Designing a small helical binder for holo-[acyl-carrier-protein] synthase

The target is holo-[acyl-carrier-protein] synthase: MIHGVGIDIVDVKRIEQATGRWGERFLKKVFTDAEISYCYTRFAPYNSLAVRFAGKEAFVKAFQTGEAISLRDIEILVDGKTGKPAVILHGATKQAFKSNIKKGIIHVSLSHDGGSAIASVIIEDNQ

The starting design is an 88-residue minibinder: NDEEIDLLFDLLEDIYAVRLRLSWKAADKLPADAPFSSSYLDLMFDFFDFYDEEVEKSGEENPSEELIREIAQQYLNQVIDYYEEVMQ

Predicted complex (target, then binder):
Amino acid sequence: MIHGVGIDIVDVKRIEQATGRWGERFLKKVFTDAEISYCYTRFAPYNSLAVRFAGKEAFVKAFQTGEAISLRDIEILVDGKTGKPAVILHGATKQAFKSNIKKGIIHVSLSHDGGSAIASVIIEDNQ
Amino acid sequence: NDEEIDLLFDLLEDIYAVRLRLSWKAADKLPADAPFSSSYLDLMFDFFDFYDEEVEKSGEENPSEELIREIAQQYLNQVIDYYEEVMQ
């Protein structure tokens, strides 16, 4: 059963602007160290940051709760085995997810083009 | 300064948490075309712009922690007032 669906679109320049203005203080509030490290290995790091930001926002919309949500808790990394992005939950956000969804599967898709970054998230509850 | 910015981001996290809770409570009363979509990024830019304007009005070059928290509370009150009007 689908618990929820979320989509988000982000102007990549707004991520670049935020990074330029507040640097690591912005980045570390939103992204994990692993996400930052990975994104800055890419030719266009702001595209990689922006799609992950959009993915985090899409997760928030799909989860449909106002409790215990931090964007840094919603880690989006490429699975080394599949080559596809995957969501890894941490902290209080993970606990809130477990409390609301007994057997959850999180699907994420990321894309960017022409200065825009988009993500979609589908949360399944197989109970 | 660095301490000021660190405190502002901590206060932003609190404001974001309250906004999420309020948007969840108001969800049934939001217009069909209203976004659940006030993103963290939108909130961050809006909050920092509000803060910069209020500090400028105060004339303080080095705002005290008390003034910083007061300005953040003023912003939070605006967020709360919006959702209270939506829920009427």

The site is largely helical. The target offers nonpolar side chains, including Ile15, Trp22, Phe26, Val30 and Phe53, along with the positively charged Arg14, Arg21, Arg25 and Lys29, the acidic Glu57, and a loop running from Gln64 to Leu71. The binder meets this surface with its first two helices.

Every structure and every verdict on binding here comes from computation, with nothing measured. Each step alters the incumbent, the best design so far, and its substitutions carry forward only if the variant ranks better.

Would the Tyr16→Leu variant bind the target less well than the starting design? Yes, it is predicted to bind less well. Tyr16, on the binder's first helix, grazes the target's Glu57, Val60, Ile69 and Leu71, whereas leucine keeps no lasting contact. The shorter side chain probably cannot span the gap, and tyrosine stays.

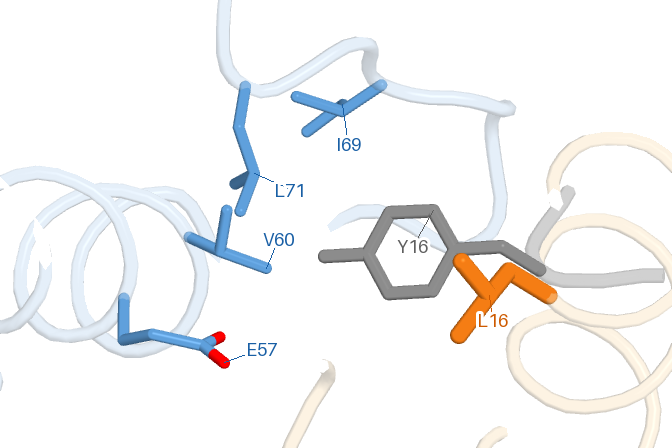
Tyr16→Leu is shown with the old side chain in gray, the new one in orange, and the target's Glu57, Val60, Ile69 and Leu71 in blue. These views use one predicted model apiece and draw its polar contacts as dashes; the text follows the consensus of the predictions, so the two can differ.

Is the interaction likely to be reinforced by Phe48→His? No, it is predicted to stay much as it is. At this spot on the binder's second helix, either ring rests against the target's Trp22. A more polar ring seems adequate but brings no advantage, so the incumbent stands.

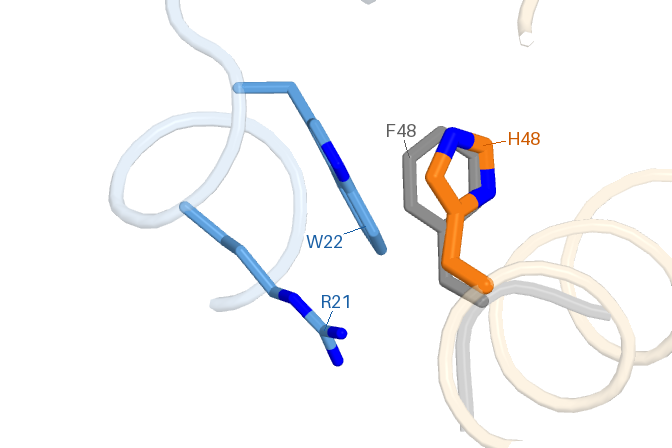
Phe48→His appears beside the target's Arg21 and Trp22.

Would Ala17→Asn help or hurt the interaction? It is expected to help. Alanine, on the first helix, has no stable partner, while asparagine lies against the target's Ala68 and hydrogen-bonds to the backbone of its Ile69. The binder's Tyr16 also gains a hydrogen bond to the target's Glu57. An amide is well suited to pairing with exposed loop backbone, which plausibly explains the gain. This variant becomes the incumbent.

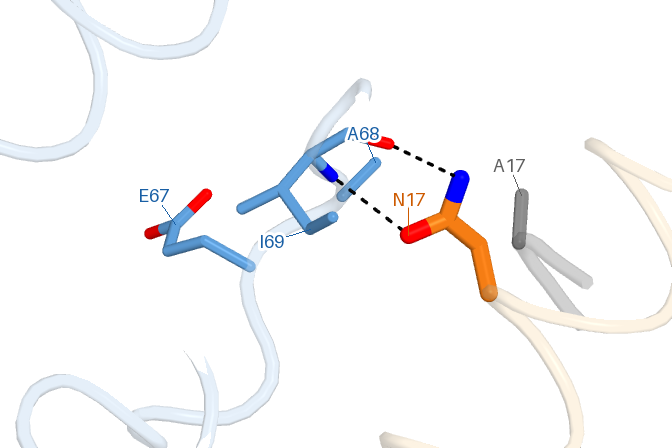
Ala17→Asn is drawn with the target's Glu67, Ala68 and Ile69.

Could Glu13→Tyr with Asp42→Tyr cost the binder some of its grip? Yes, the modelled grip loosens. On the first helix, Tyr13 still touches the target's Ser70 but trades glutamate's hydrogen bond to it for bonds to the target backbone at Lys29 and Leu71. On the second, Tyr42 merely brushes the target's Arg14, with which aspartate forms a salt bridge. The binder's Leu20 also parts from the target's Ile69. The lost charge pairing may matter, though neither substitution is tested alone. Both are dropped.

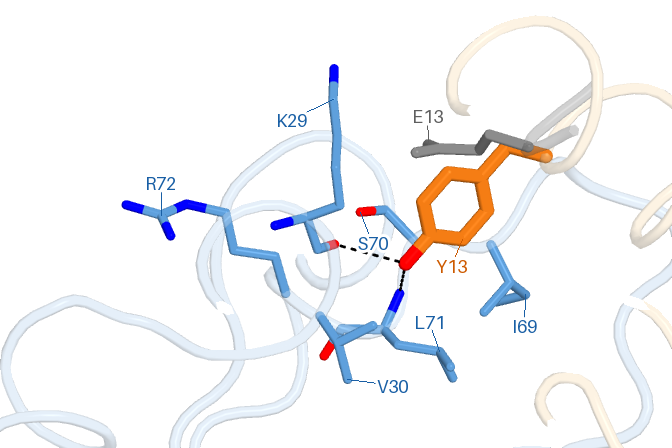
Glu13→Tyr is shown among target residues including Lys29, Ser70 and Leu71.

Does Ile5→Leu raise binding? It doesn't; predicted binding is flat. Both side chains lean on the target's Arg25 from the first helix, and their similar size and nonpolar character appear to make them interchangeable. Isoleucine remains.

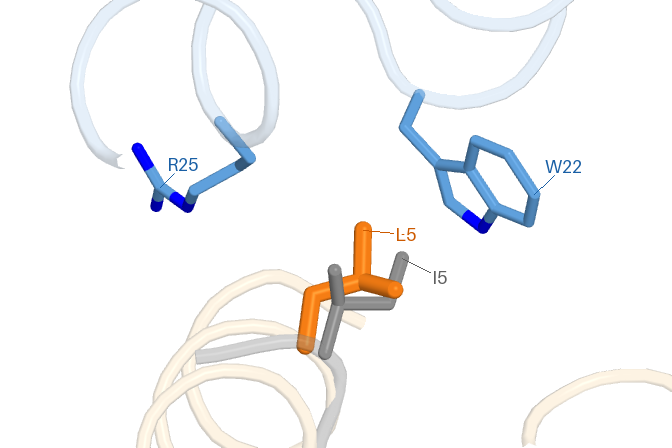
Ile5→Leu appears with the target's Trp22 and Arg25.

Do Trp24→Tyr and Phe45→Tyr together hurt binding? No, computed binding is essentially unchanged. On the first helix, Tyr24 gives up tryptophan's hydrogen bond to the backbone of the target's Gln64, but still covers Gln64 and Thr65 and adds Gly66. On the second, Tyr45 keeps the target's Trp22 while losing its Arg14, Gln17 and Ala18. The salt bridge from the binder's Asp49 to the target's Arg21 also goes. The contacts do not explain why these losses cost so little. Neither substitution is kept.

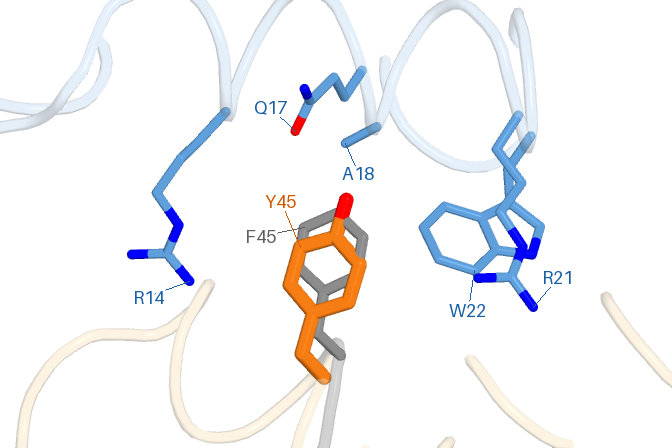
Phe45→Tyr is drawn with the target's Arg14, Gln17, Ala18, Arg21 and Trp22.

Would the Trp24→Arg variant bind less well than the incumbent? No, it is predicted to bind about as well. Arginine still lies along the target's Gln64, and the hydrogen bond to the target backbone moves from Gln64 to Thr65. A long side chain that donates hydrogen bonds can apparently stand in for tryptophan, which is retained.

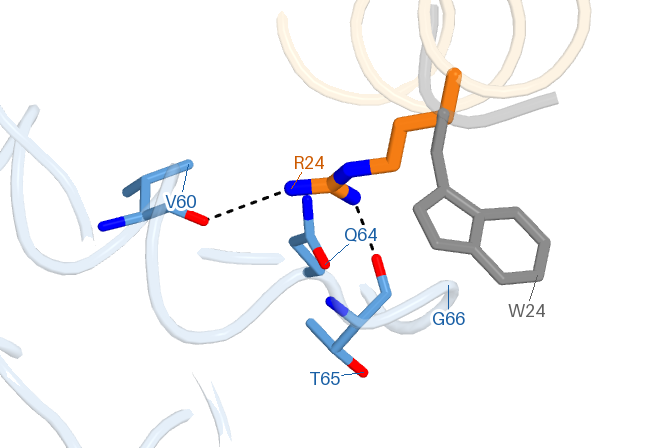
Trp24→Arg is shown beside the target's Val60, Gln64, Thr65 and Gly66.

Is the interaction likely to be reinforced by Tyr40→Phe with Met44→Ala? Yes, the prediction is a stronger interaction. Both sit on the second helix. Like tyrosine, Phe40 nestles against the target's Val30, Phe53 and Leu71 and hydrogen-bonds through its own backbone to the target's Glu57. Ala44 keeps methionine's contact with the target's Trp22 but no longer reaches its Phe26. Removing a hydroxyl from nonpolar surroundings could help, as could easing crowding, but no new contact explains the gain or assigns the credit. The pair carries forward.

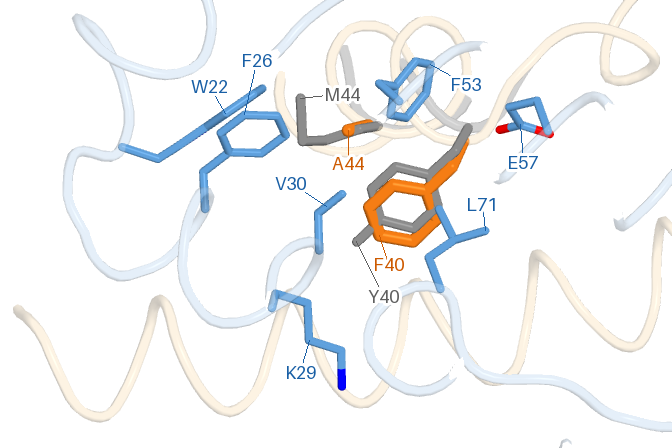
Tyr40→Phe and Met44→Ala appear with target residues including Trp22, Phe26, Val30, Phe53 and Leu71.

Would Asp10→Ser with Phe40→Arg help or hurt? The pair is expected to hurt badly. Ser10, on the first helix, only skims the target's Lys29, losing aspartate's salt bridge. Arg40 forms a salt bridge with the target's Glu57, but loses the backbone hydrogen bond to it and the contact with the target's Val30. The binder's Glu13 and Asn17 also lose their hydrogen bonds to the target loop. A charge among nonpolar groups and a missing partner for Lys29 could both contribute. The incumbent holds.

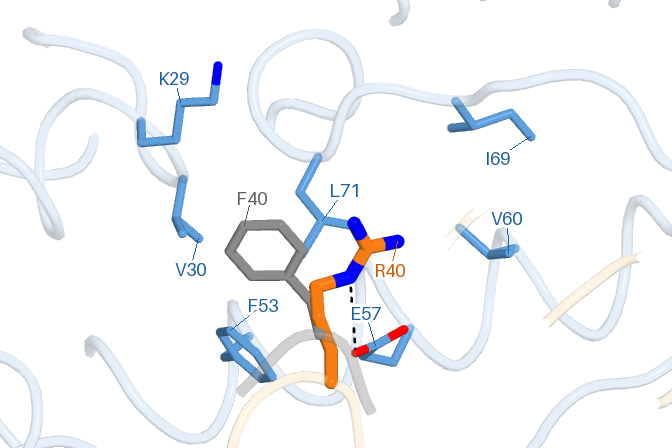
Phe40→Arg is drawn among target residues including Val30, Phe53, Glu57 and Leu71.

Could Ser38→Asp cost the binder some grip? No, the modelled grip stays as before. Serine, in a binder loop, makes no consistent contact, and aspartate only just reaches the target's Glu57. The position seems too peripheral for the like charges to matter much, and serine stays.

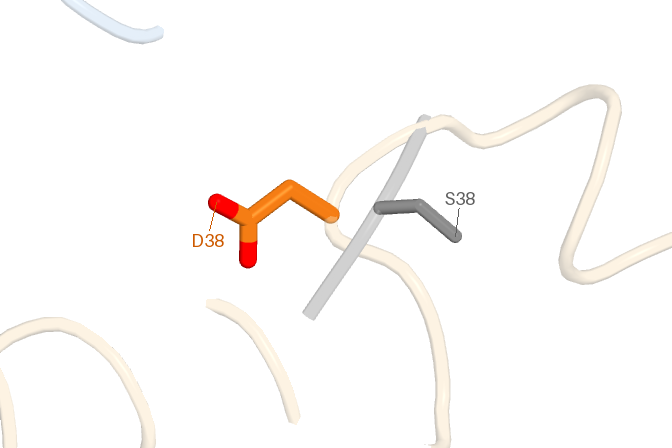
Ser38→Asp is shown with no target residue near enough to draw.

Does Leu41→Phe raise binding? It doesn't; it lowers predicted binding. From the second helix, leucine fits among the target's Arg14, Ile15, Phe26 and Phe53. Phenylalanine keeps the last three and exchanges Arg14 for the target's Val10. Although the binder's Tyr16 and Phe45 pick up contacts, the bulkier, flat ring probably suits this pocket less well. It is set aside.

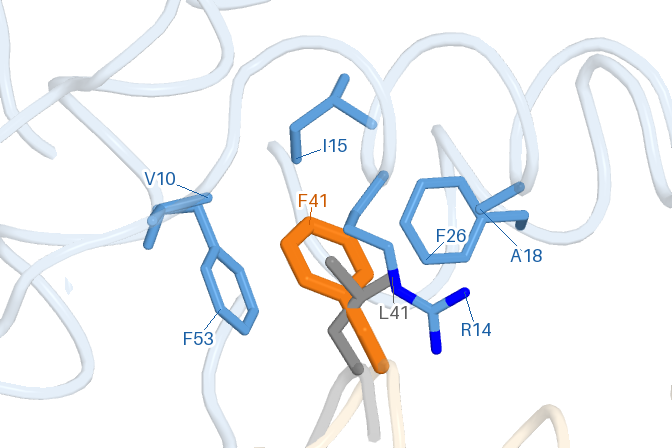
Leu41→Phe appears with the target's Val10, Arg14, Ile15, Ala18, Phe26 and Phe53.

Does Leu41→Gln hurt binding? Yes, computed binding suffers. Glutamine touches the same target residues as leucine and adds a hydrogen bond to the backbone of the target's Ile15. That bond presumably fails to repay the cost of taking a polar amide out of water into a largely oily pocket. Leucine remains.

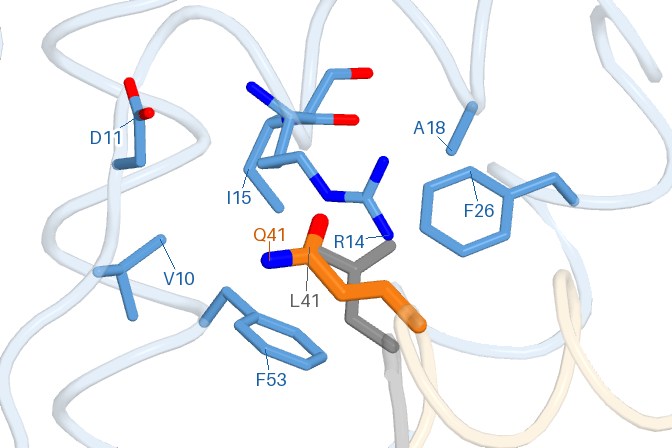
Leu41→Gln is drawn among target residues including Arg14, Ile15, Phe26 and Phe53.

Would the Arg19→Asn variant bind less well than the incumbent? No, it is predicted to bind better. Neither residue at this first-helix position holds a contact with the target, although the binder's Trp24 now settles against the target's Val60. The effect may be indirect, and the contacts leave its cause unclear. Asn19 joins the incumbent.

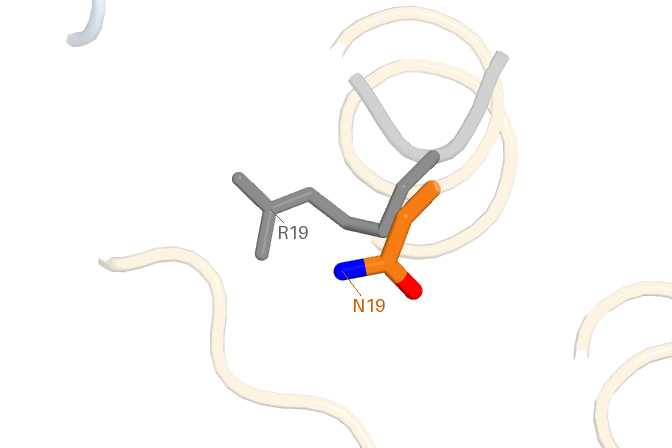
Arg19→Asn is shown without target residues, as none lies close enough.

Is the interaction likely to be reinforced by Phe9→Trp with Phe40→Gln? No, it is predicted to be undermined. Phe9, on the first helix, sits among the target's Trp22, Arg25, Phe26 and Lys29, and tryptophan swaps Arg25 for the target's Val30. Gln40 keeps the backbone hydrogen bond and the contact with the target's Leu71, but lets go of its Val30 and Phe53. The binder's Glu13 also loses its salt bridge to the target's Lys29. Thinner nonpolar packing at position 40 is a plausible cause, though the larger ring at 9 may share the blame. Neither is kept.

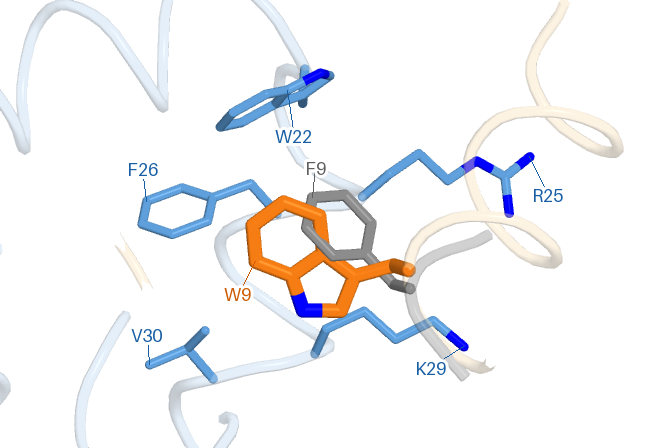
Phe9→Trp appears with the target's Trp22, Arg25, Phe26, Lys29 and Val30.

Would Asp6→Ala help or hurt? Neither, really, according to the prediction. Alanine still touches the target's Arg25 from the first helix but cannot form aspartate's salt bridge. That bridge seems to be worth little, perhaps because water competes for both charges. The incumbent keeps aspartate.

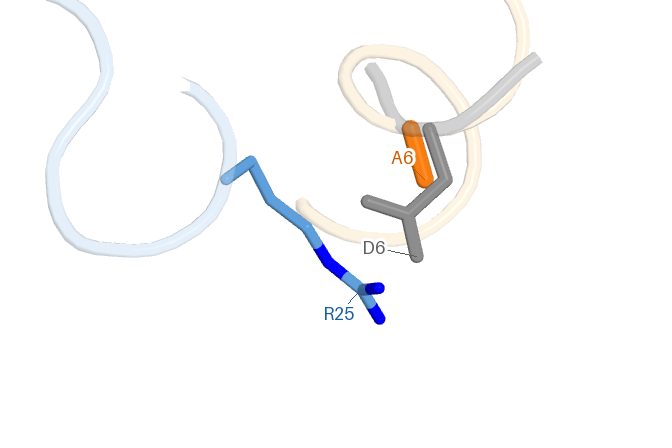
Asp6→Ala is drawn beside the target's Arg25.

Could Trp24→Glu with Ser39→Lys cost the binder some of its hold? Yes, the modelled hold weakens. Tryptophan rests on the target's Val60 and Gln64, whereas glutamate makes only glancing contact with its Gln64 and Gly66. In the binder's loop, Ser39 grazes the target's Phe53 and Glu57, while lysine forms a salt bridge with the target's Asp8 and a hydrogen bond to its Ile9 backbone. Lost packing at 24 may outweigh these new bonds, but the two effects cannot be separated. Both substitutions are dropped.

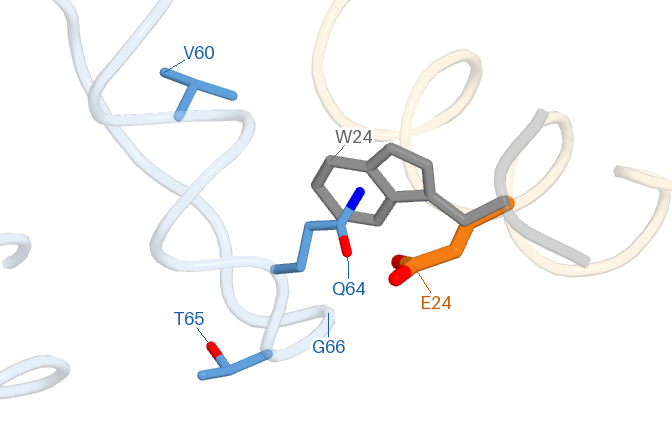
Trp24→Glu is shown with the target's Val60, Gln64, Thr65 and Gly66.

Do Phe9→Ala and Phe40→Ile raise binding? They don't; predicted binding falls sharply. Ala9 retains only the target's Lys29, losing its Trp22, Arg25 and Phe26. Ile40 keeps the backbone hydrogen bond and the target's Phe53 and Leu71, but misses its Val30. The binder's Ile5 and Glu13 also disengage from the target's Arg25 and Lys29, respectively, though its Asn17 gains packing against the target's Ile69. Removing both rings probably leaves the nonpolar surface poorly covered, and the incumbent stands.

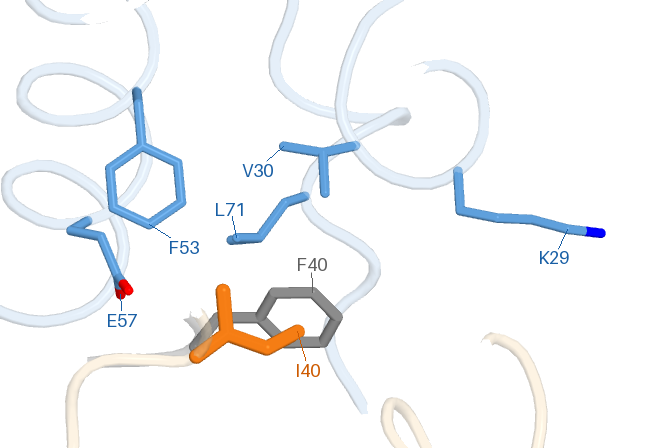
Phe40→Ile appears with the target's Lys29, Val30, Phe53, Glu57 and Leu71.

The best design overall carries Ala17→Asn, Arg19→Asn, Tyr40→Phe and Met44→Ala. It is predicted to bind far better than the start, and its interface is modelled with confidence.

Its sequence is: NDEEIDLLFDLLEDIYNVNLRLSWKAADKLPADAPFSSSFLDLAFDFFDFYDEEVEKSGEENPSEELIREIAQQYLNQVIDYYEEVMQ

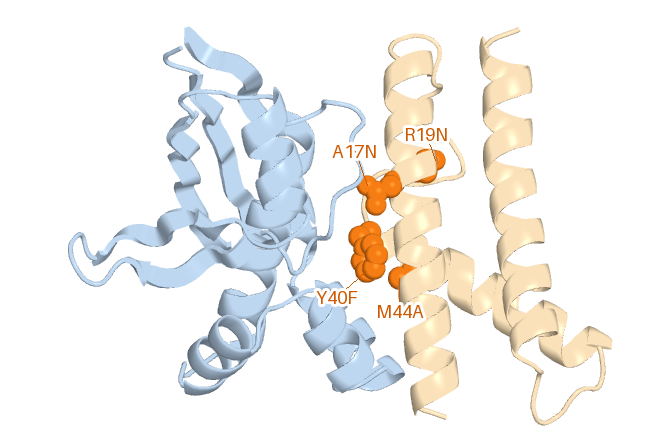
The whole final complex is shown with the target in pale blue, the binder in pale orange, and the side chains that differ from the start as orange spheres.

What, then, does this target want from a binder? The predictions favor a well-fitted nonpolar center: Phe9 against the target's Trp22 and Phe26, Phe40 against its Val30, Phe53 and Leu71, and Leu41 against its Ile15, Phe26 and Phe53. The case for leucine is the most direct, since binder positions 9 and 40 change only alongside other substitutions. A small Ala44 and rings at 45 and 48 complete the cover of the target's Trp22.

Around that center, the predictions favor Tyr16 reaching the target's Glu57, Asn17 bonding to its loop backbone, and a large side chain such as tryptophan or arginine at binder position 24. They also prefer asparagine to arginine at 19, for unclear reasons. The binder's acidic residues meet the target's positive charges: Asp10 and Glu13 pair with Lys29, Asp42 with Arg14, and Asp49 and Asp52 with Arg21, while the bridge from Asp6 to Arg25 appears dispensable.

The predictions argue against leucine at binder position 16 and against a bulkier or polar residue at 41. With less certainty, because the evidence comes from pairs, they also disfavor replacing phenylalanine at 9 or 40, placing glutamate at 24, and removing the acids at 10, 13 or 42. A new hydrogen bond or salt bridge is no guarantee of a predicted gain, especially when nonpolar fit is given up to make it.